# Tuning a minibinder against a HicB-like antitoxin

The target is the HicB-like antitoxin of toxin-antitoxin system domain-containing protein from Enterocloster bolteae.

Target sequence: MTFTYPAVFTPHKNDKGYHVTFPDLQCCEADGPDLEDAVEHAREAAYNWLYLEIEEKTFEFPPQTHMEDIRLEEGEFLKHIMVTVKLLPDND

Starting binder: SNKEIEELKEELERLERFINRLERRIRRAERALRAGGDSKHDEKKLRILNAFLRNAKRKYRKVERKLKRAQ

Co-folded model of the target and the binder:
């Protein structure tokens, strides 16, 4: 099953790399030394967040917040992060 | 403002619930690990849970400081 969430990218103070947060995934964060790494680390963090919901069998997946409703600070931008997770044991 | 204060209090409550849930999950995974079942699976789950717990506690302290300054 595929999930998509907006992620906020905040440039580091030295303008090298980004810190990433997810408005809809509580306390889900990532960091990377450049954009490509930050995106990949964000995907992994979101995957792990959703993995825990599946492992605990809660299956409580937050709805996606619309990008227009997300407040950004100076220098920040949004990207959608797409994650595919297995919901059934034989669904690799 | 009073609206800002209420929003910060609500955020602390959400973070507290999230932290409590993570701590319960961690204790459950630790018990499973001691029982000797699927140790690799339980160790992976613990690493992930602890990473989110660190993030949640950091966020809680940040919001708590903001609330103290707003009051």

Nothing here is measured: every structure and every outcome comes from a prediction model.

## 1. What happens when arginine replaces lysine at position 44?

K44R, in the binder's second helix, is predicted to be neutral. The lysine has no steady contact with the target, and the arginine only grazes target Y47, N48 and Y51, probably too lightly to matter. The starting design remains the running best.

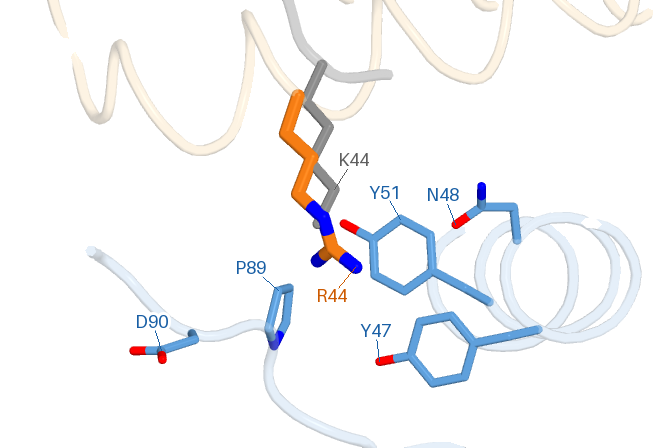
K44R near target Y47, N48 and Y51, with the old side chain gray, the new one orange and target residues blue. The close-ups each come from a single predicted structure, whose polar contacts are dashed; the text counts only contacts that most of the models share.

## 2. How do changes to three arginines and an isoleucine play out?

With R25A+R28E+I48S+R58K, computed binding goes down, and the variant is dropped. Binder R25 loses its salt bridges to target E53 and E56, and position 58 loses its bridge to target E29. Binder E28 puts a negative charge near target E56. Where I48 lay against target N48, Y51 and L52, the small, polar serine reaches only N48, with a hydrogen bond. The pose shifts, and no single change can be blamed.

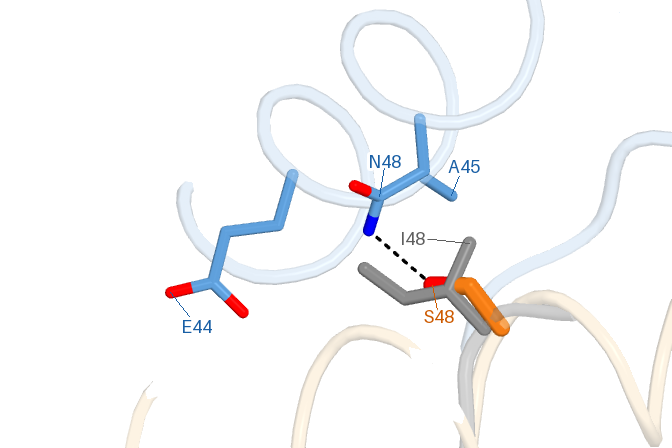
I48S with target E44, A45 and N48, the old binder overlaid on the new pose.

## 3. What about a more hydrophobic binding face?

R14M+L15I+R25F+N55W is inferior by the score and is set aside. Binder M14 rests against target Q26 and C27, F25 against E56, and W55 against C27 and E29, while position 15 stays marginal. The old side chains' hydrogen bonds to target Q26 and C27 and salt bridges to E53 and E56 all disappear. Binder F52 also lets go of target C27 and C28. The added bulk, and a new bridge from binder K59 to target E29, apparently fail to cover these losses.

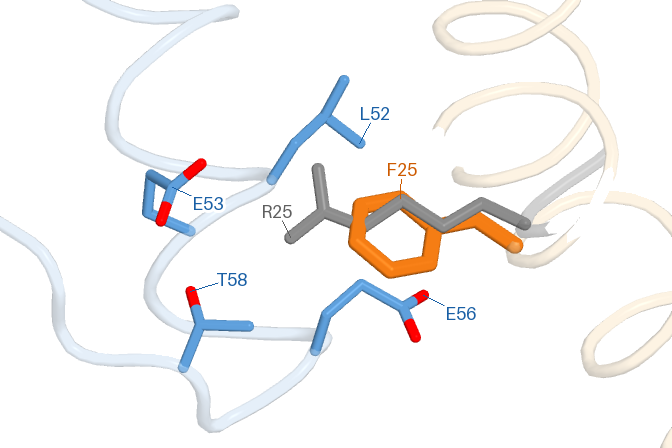
R25F beside target L52, E53, E56 and T58.

## 4. Can positions 49 and 52 take polar side chains?

Computed binding falls sharply with R21E+R28G+L49E+F52H, so the running best stands. Binder F52 normally nestles among target C27, C28, N48, W49 and L52, whereas histidine keeps only W49 and L52. Binder E49 abandons target L52, the bridges from positions 21 and 28 to target E53 and E56 vanish, and the binder adopts a different pose. Making hydrophobic contacts polar is a plausible cause, though the charge changes may contribute.

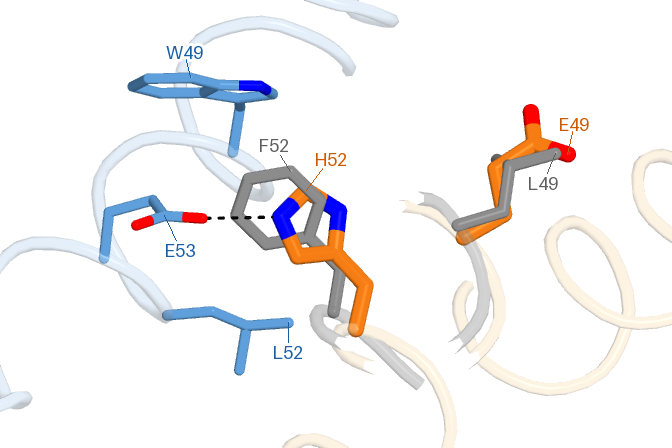
F52H and L49E with target W49, L52 and E53, the old binder overlaid on the new pose.

## 5. What does an aromatic ring at 45 do alongside three other changes?

N2L+K45F+A56G+K57Q is predicted to be deleterious and is not kept. Binder positions 2 and 57 make no steady contact before or after. Binder K45 only brushed target L52 and E55, while F45 settles against Y51 and E55, and G56 eases away from target C27. Meanwhile, binder I48 loses target Y51 and L52, and F52 loses C27. The ring may be crowding I48 out, but this variant cannot establish that.

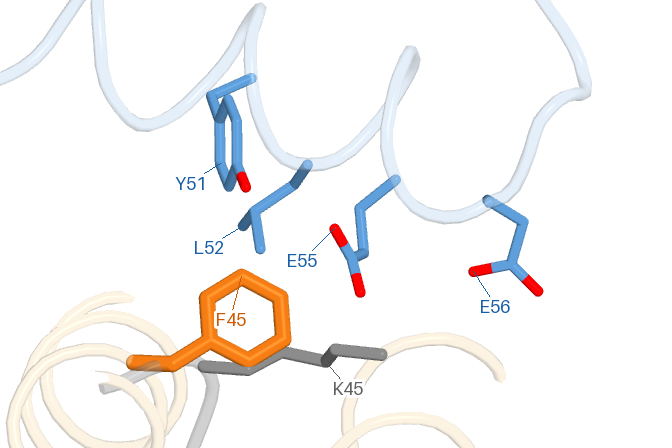
K45F among target Y51, L52, E55 and E56.

## 6. How does the binder respond to new charges and a leucine at 52?

R25E+I48K+F52L+A56S sends computed binding far down and is discarded. The model cannot place this binder with confidence, so its new contacts are unknown. Chemistry suggests some reasons: an acid replaces the arginine facing target E53 and E56, a charge replaces the isoleucine against target Y51 and L52, and position 52 loses its ring. Serine also adds polarity where alanine met target C27.

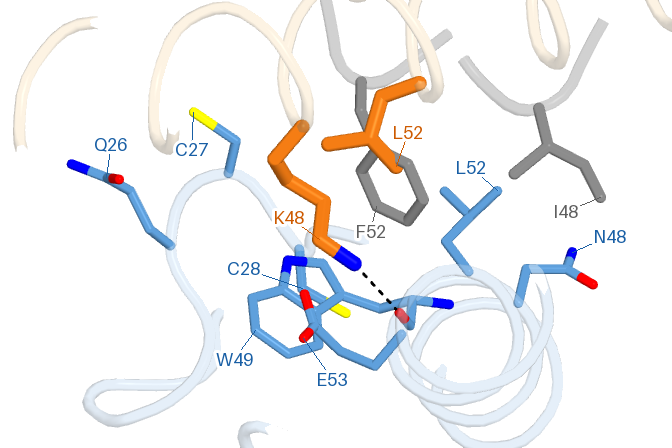
F52L and I48K with target residues including C27, N48, W49 and L52.

## 7. How much does the arginine at 28 contribute?

R28A leaves computed binding about where it was. The binder's salt bridge to target E56 goes, and alanine offers no contact in its place. The bridge seems dispensable, perhaps because water competes well for charges at the rim of an interface. The running best keeps R28.

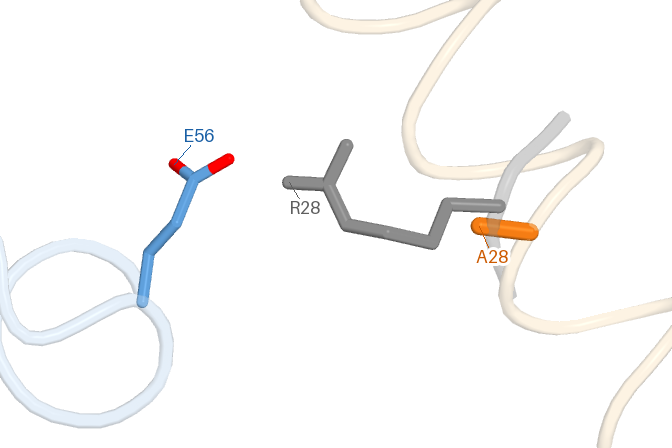
R28A opposite target E56.

## 8. Does position 14 need to be arginine?

R14Q is neutral by the score and is not adopted. Binder R14, in the first helix, makes a backbone hydrogen bond with target Q26, a loop residue that the glutamine merely skims. That bond appears to add little on its own.

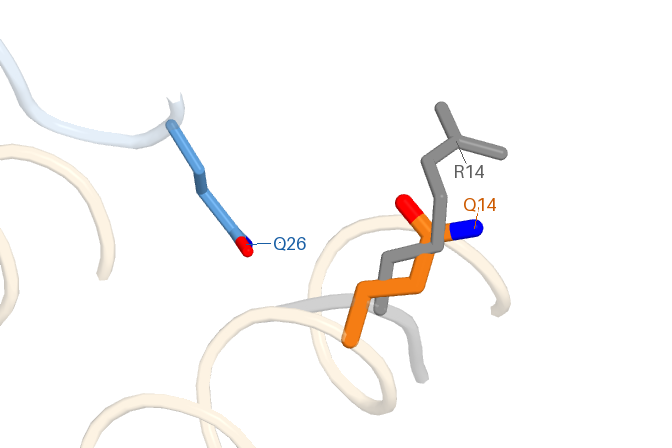
R14Q next to target Q26.

## 9. What if the charge at 28 is reversed?

With R28D, computed binding hardly moves, and the running best is unchanged. The bridge to target E56 is lost again, and the short aspartate has no steady partner. Together with R28A, this suggests that losing R28 is not enough to explain the declines in variants 2 and 4.

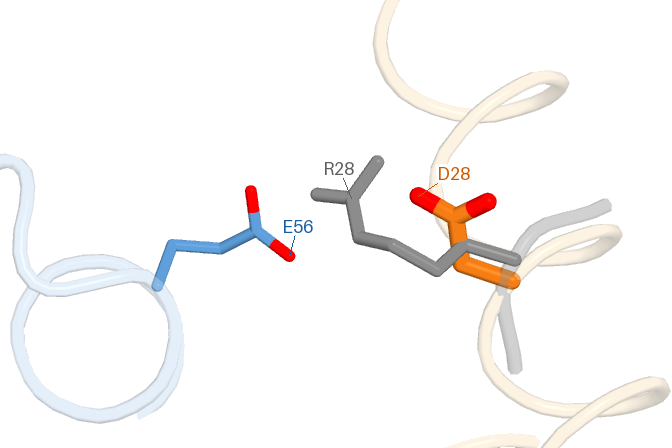
R28D across from target E56.

## 10. Does it matter which basic residue sits at 21?

R21K is predicted to be beneficial and becomes the running best. In the binder's first helix, lysine keeps the salt bridge that arginine made to target E53. Nearby, binder R25 trades its bridge to target E56 for a hydrogen bond to target T58. The slimmer lysine may give its neighbor room to settle, although the contacts do not fully explain the gain.

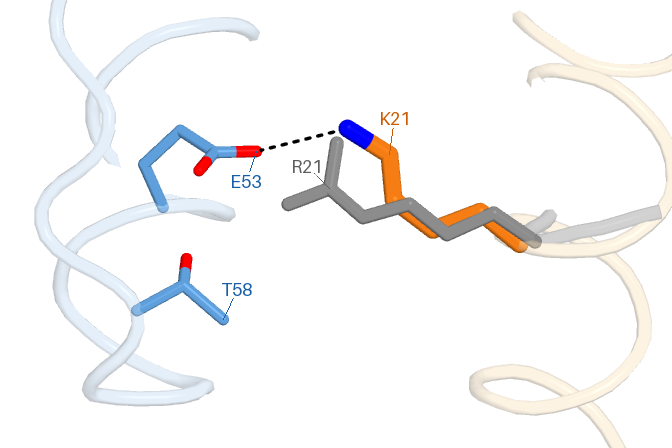
R21K with target E53 and T58.

## 11. What does serine do at position 58?

R58S makes no real difference to computed binding and is not carried forward. Binder R58 forms a salt bridge with E29 on a target strand, while the much shorter serine makes no steady contact. This bridge, too, looks optional.

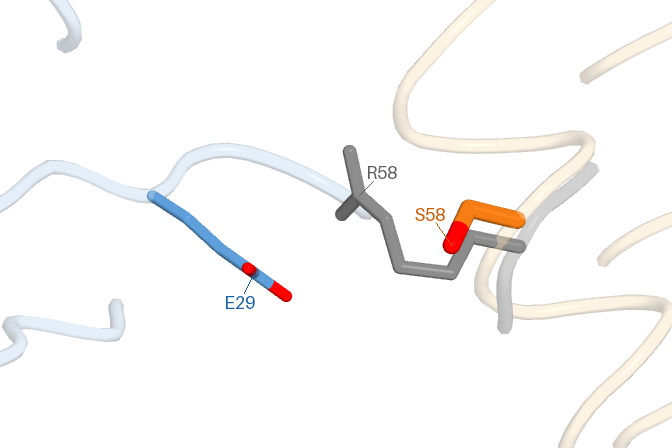
R58S near target E29.

## 12. Does a charge swap near the N-terminus register?

E6R is predicted to be neutral, so the running best keeps its glutamate. Neither side chain engages the target from this early turn of the binder's first helix, which probably explains the indifference.

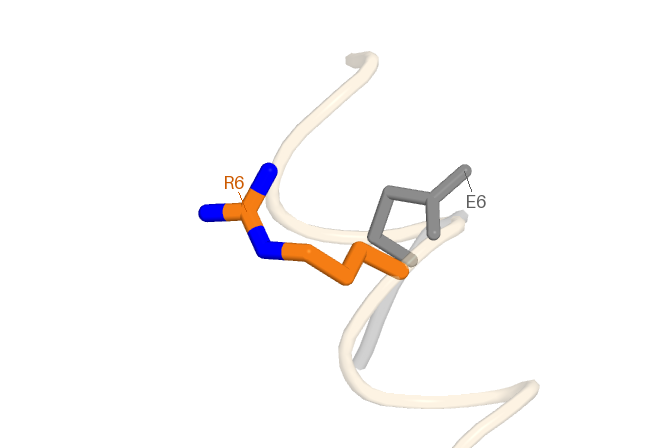
E6R, with no target residue close enough to draw.

## 13. What does glycine at 56 do on its own?

A56G is superior by the score and joins R21K in the running best. The binder's alanine pressed against target C27, and glycine only grazes it. Elsewhere, binder F18 gains contact with target W49, L22 with C27, and K45 with L52, while R14 loses its bond to Q26 and I48 loses Y51.

Glycine usually destabilizes a helix, but removing the methyl group may let the binder seat differently around target C27. The same change was part of variant 5, so that decline probably came from its companions or the combination.

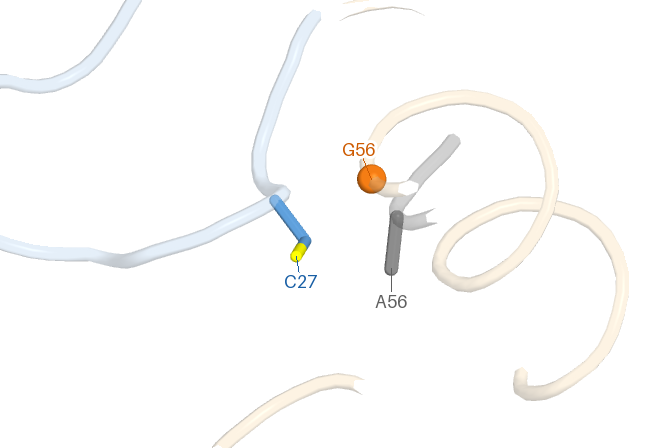
A56G beside target C27.

## 14. How do four polar replacements fare together?

Computed binding goes up with L22Q+K44R+L53H+K59N, and all four enter the running best. Binder N59 forms a hydrogen bond with target E29, where lysine had no steady contact. Binder Q22 gives up the leucine's contact with target C27, position 53 stays out of contact, and R44 again brushes target Y47, N48 and Y51.

Binder R14 regains target Q26, I48 regains Y51, and K45 meets E55, while F18 loses W49, F52 loses C27, and N55 loses E29. The new hydrogen bond is a tempting explanation, but only K44R has been tested alone, and it was neutral in the starting design.

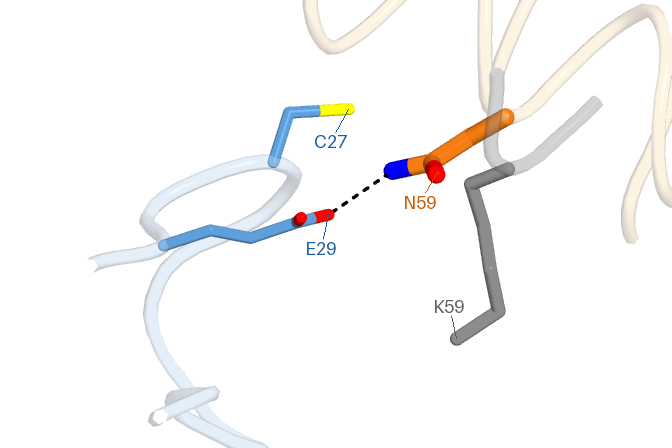
K59N with target C27 and E29.

## 15. Is position 49 sensitive to side-chain shape?

L49I comes out level with the running best by the score, and leucine stays. Both binder side chains sit against target L52, and with isoleucine present, binder R25 touches L52 too. Either shape seems to supply adequate hydrophobic cover.

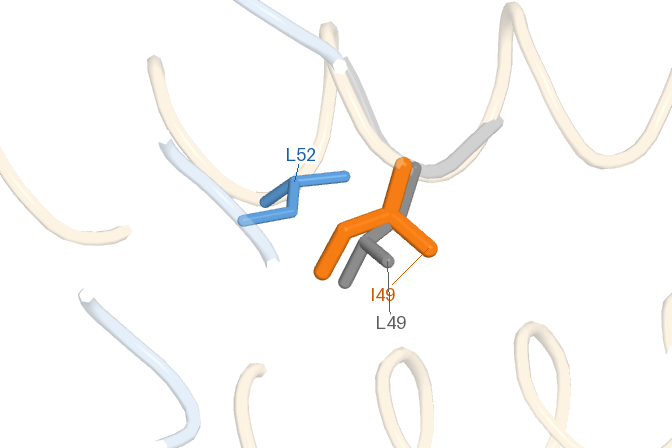
L49I against target L52.

## 16. What does tyrosine do at position 58?

R58Y is neutral in the prediction and is not retained. The salt bridge to target E29 disappears, and the ring finds no steady contact. As with serine, the binder appears to manage without that bridge.

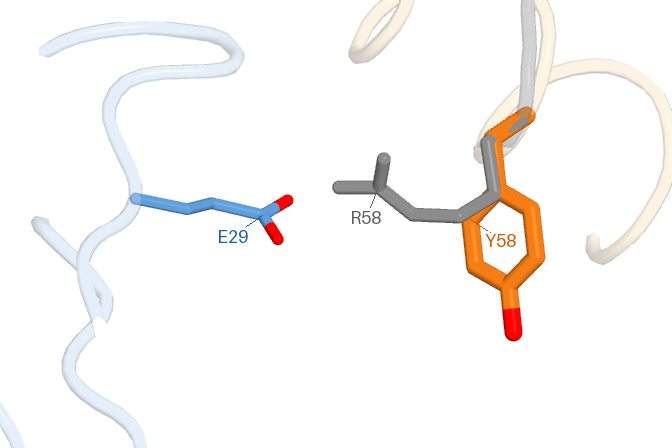
R58Y near target E29.

## What does this target want from a binder?

The overall best is variant 14, which carries R21K+L22Q+K44R+L53H+A56G+K59N. Its computed binding is far better than the starting design's, and its interface is predicted with confidence.

Final binder: SNKEIEELKEELERLERFINKQERRIRRAERALRAGGDSKHDERKLRILNAFHRNGKRNYRKVERKLKRAQ

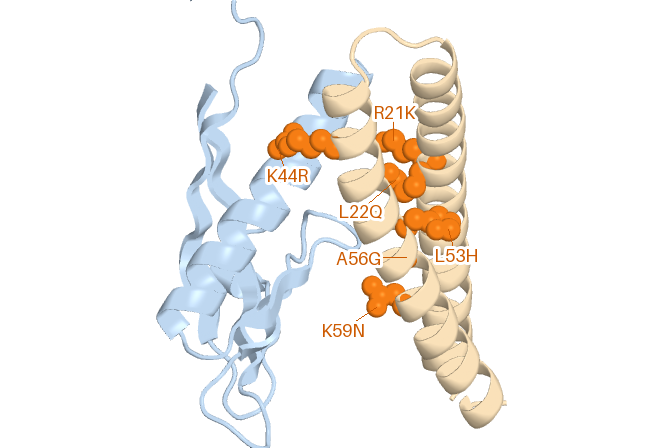
The final complex, with the target pale blue, the binder pale orange and side chains that differ from the start as orange spheres.

The predictions favor a hydrophobic center. Binder F52 sits against target C28, N48, W49 and L52, with I48 covering N48, Y51 and L52, and leucine or isoleucine at 49 also meeting L52. Along the target's loop, binder F18 rests on Q26 and C27, N55 hydrogen-bonds to the backbone of C27, and glycine is preferred to alanine at 56.

Around that center, the favored design answers target acids with basic and polar side chains. Binder K21, preferred to arginine, pairs with target E53 and E60. Binder R25 bridges to E53 and bonds to T58, K45 pairs with E55 and E56, H41 bonds to E55, and N59 bonds to E29. Binder positions 6, 14, 28, 44 and 58 tolerate the single changes tried.

The predictions argue against making binder positions 48 and 49 polar, replacing F52, or removing the positive charge at 21 or 25. Every variant that does any of these fares worse, though always with several changes at once, so the individual costs remain uncertain.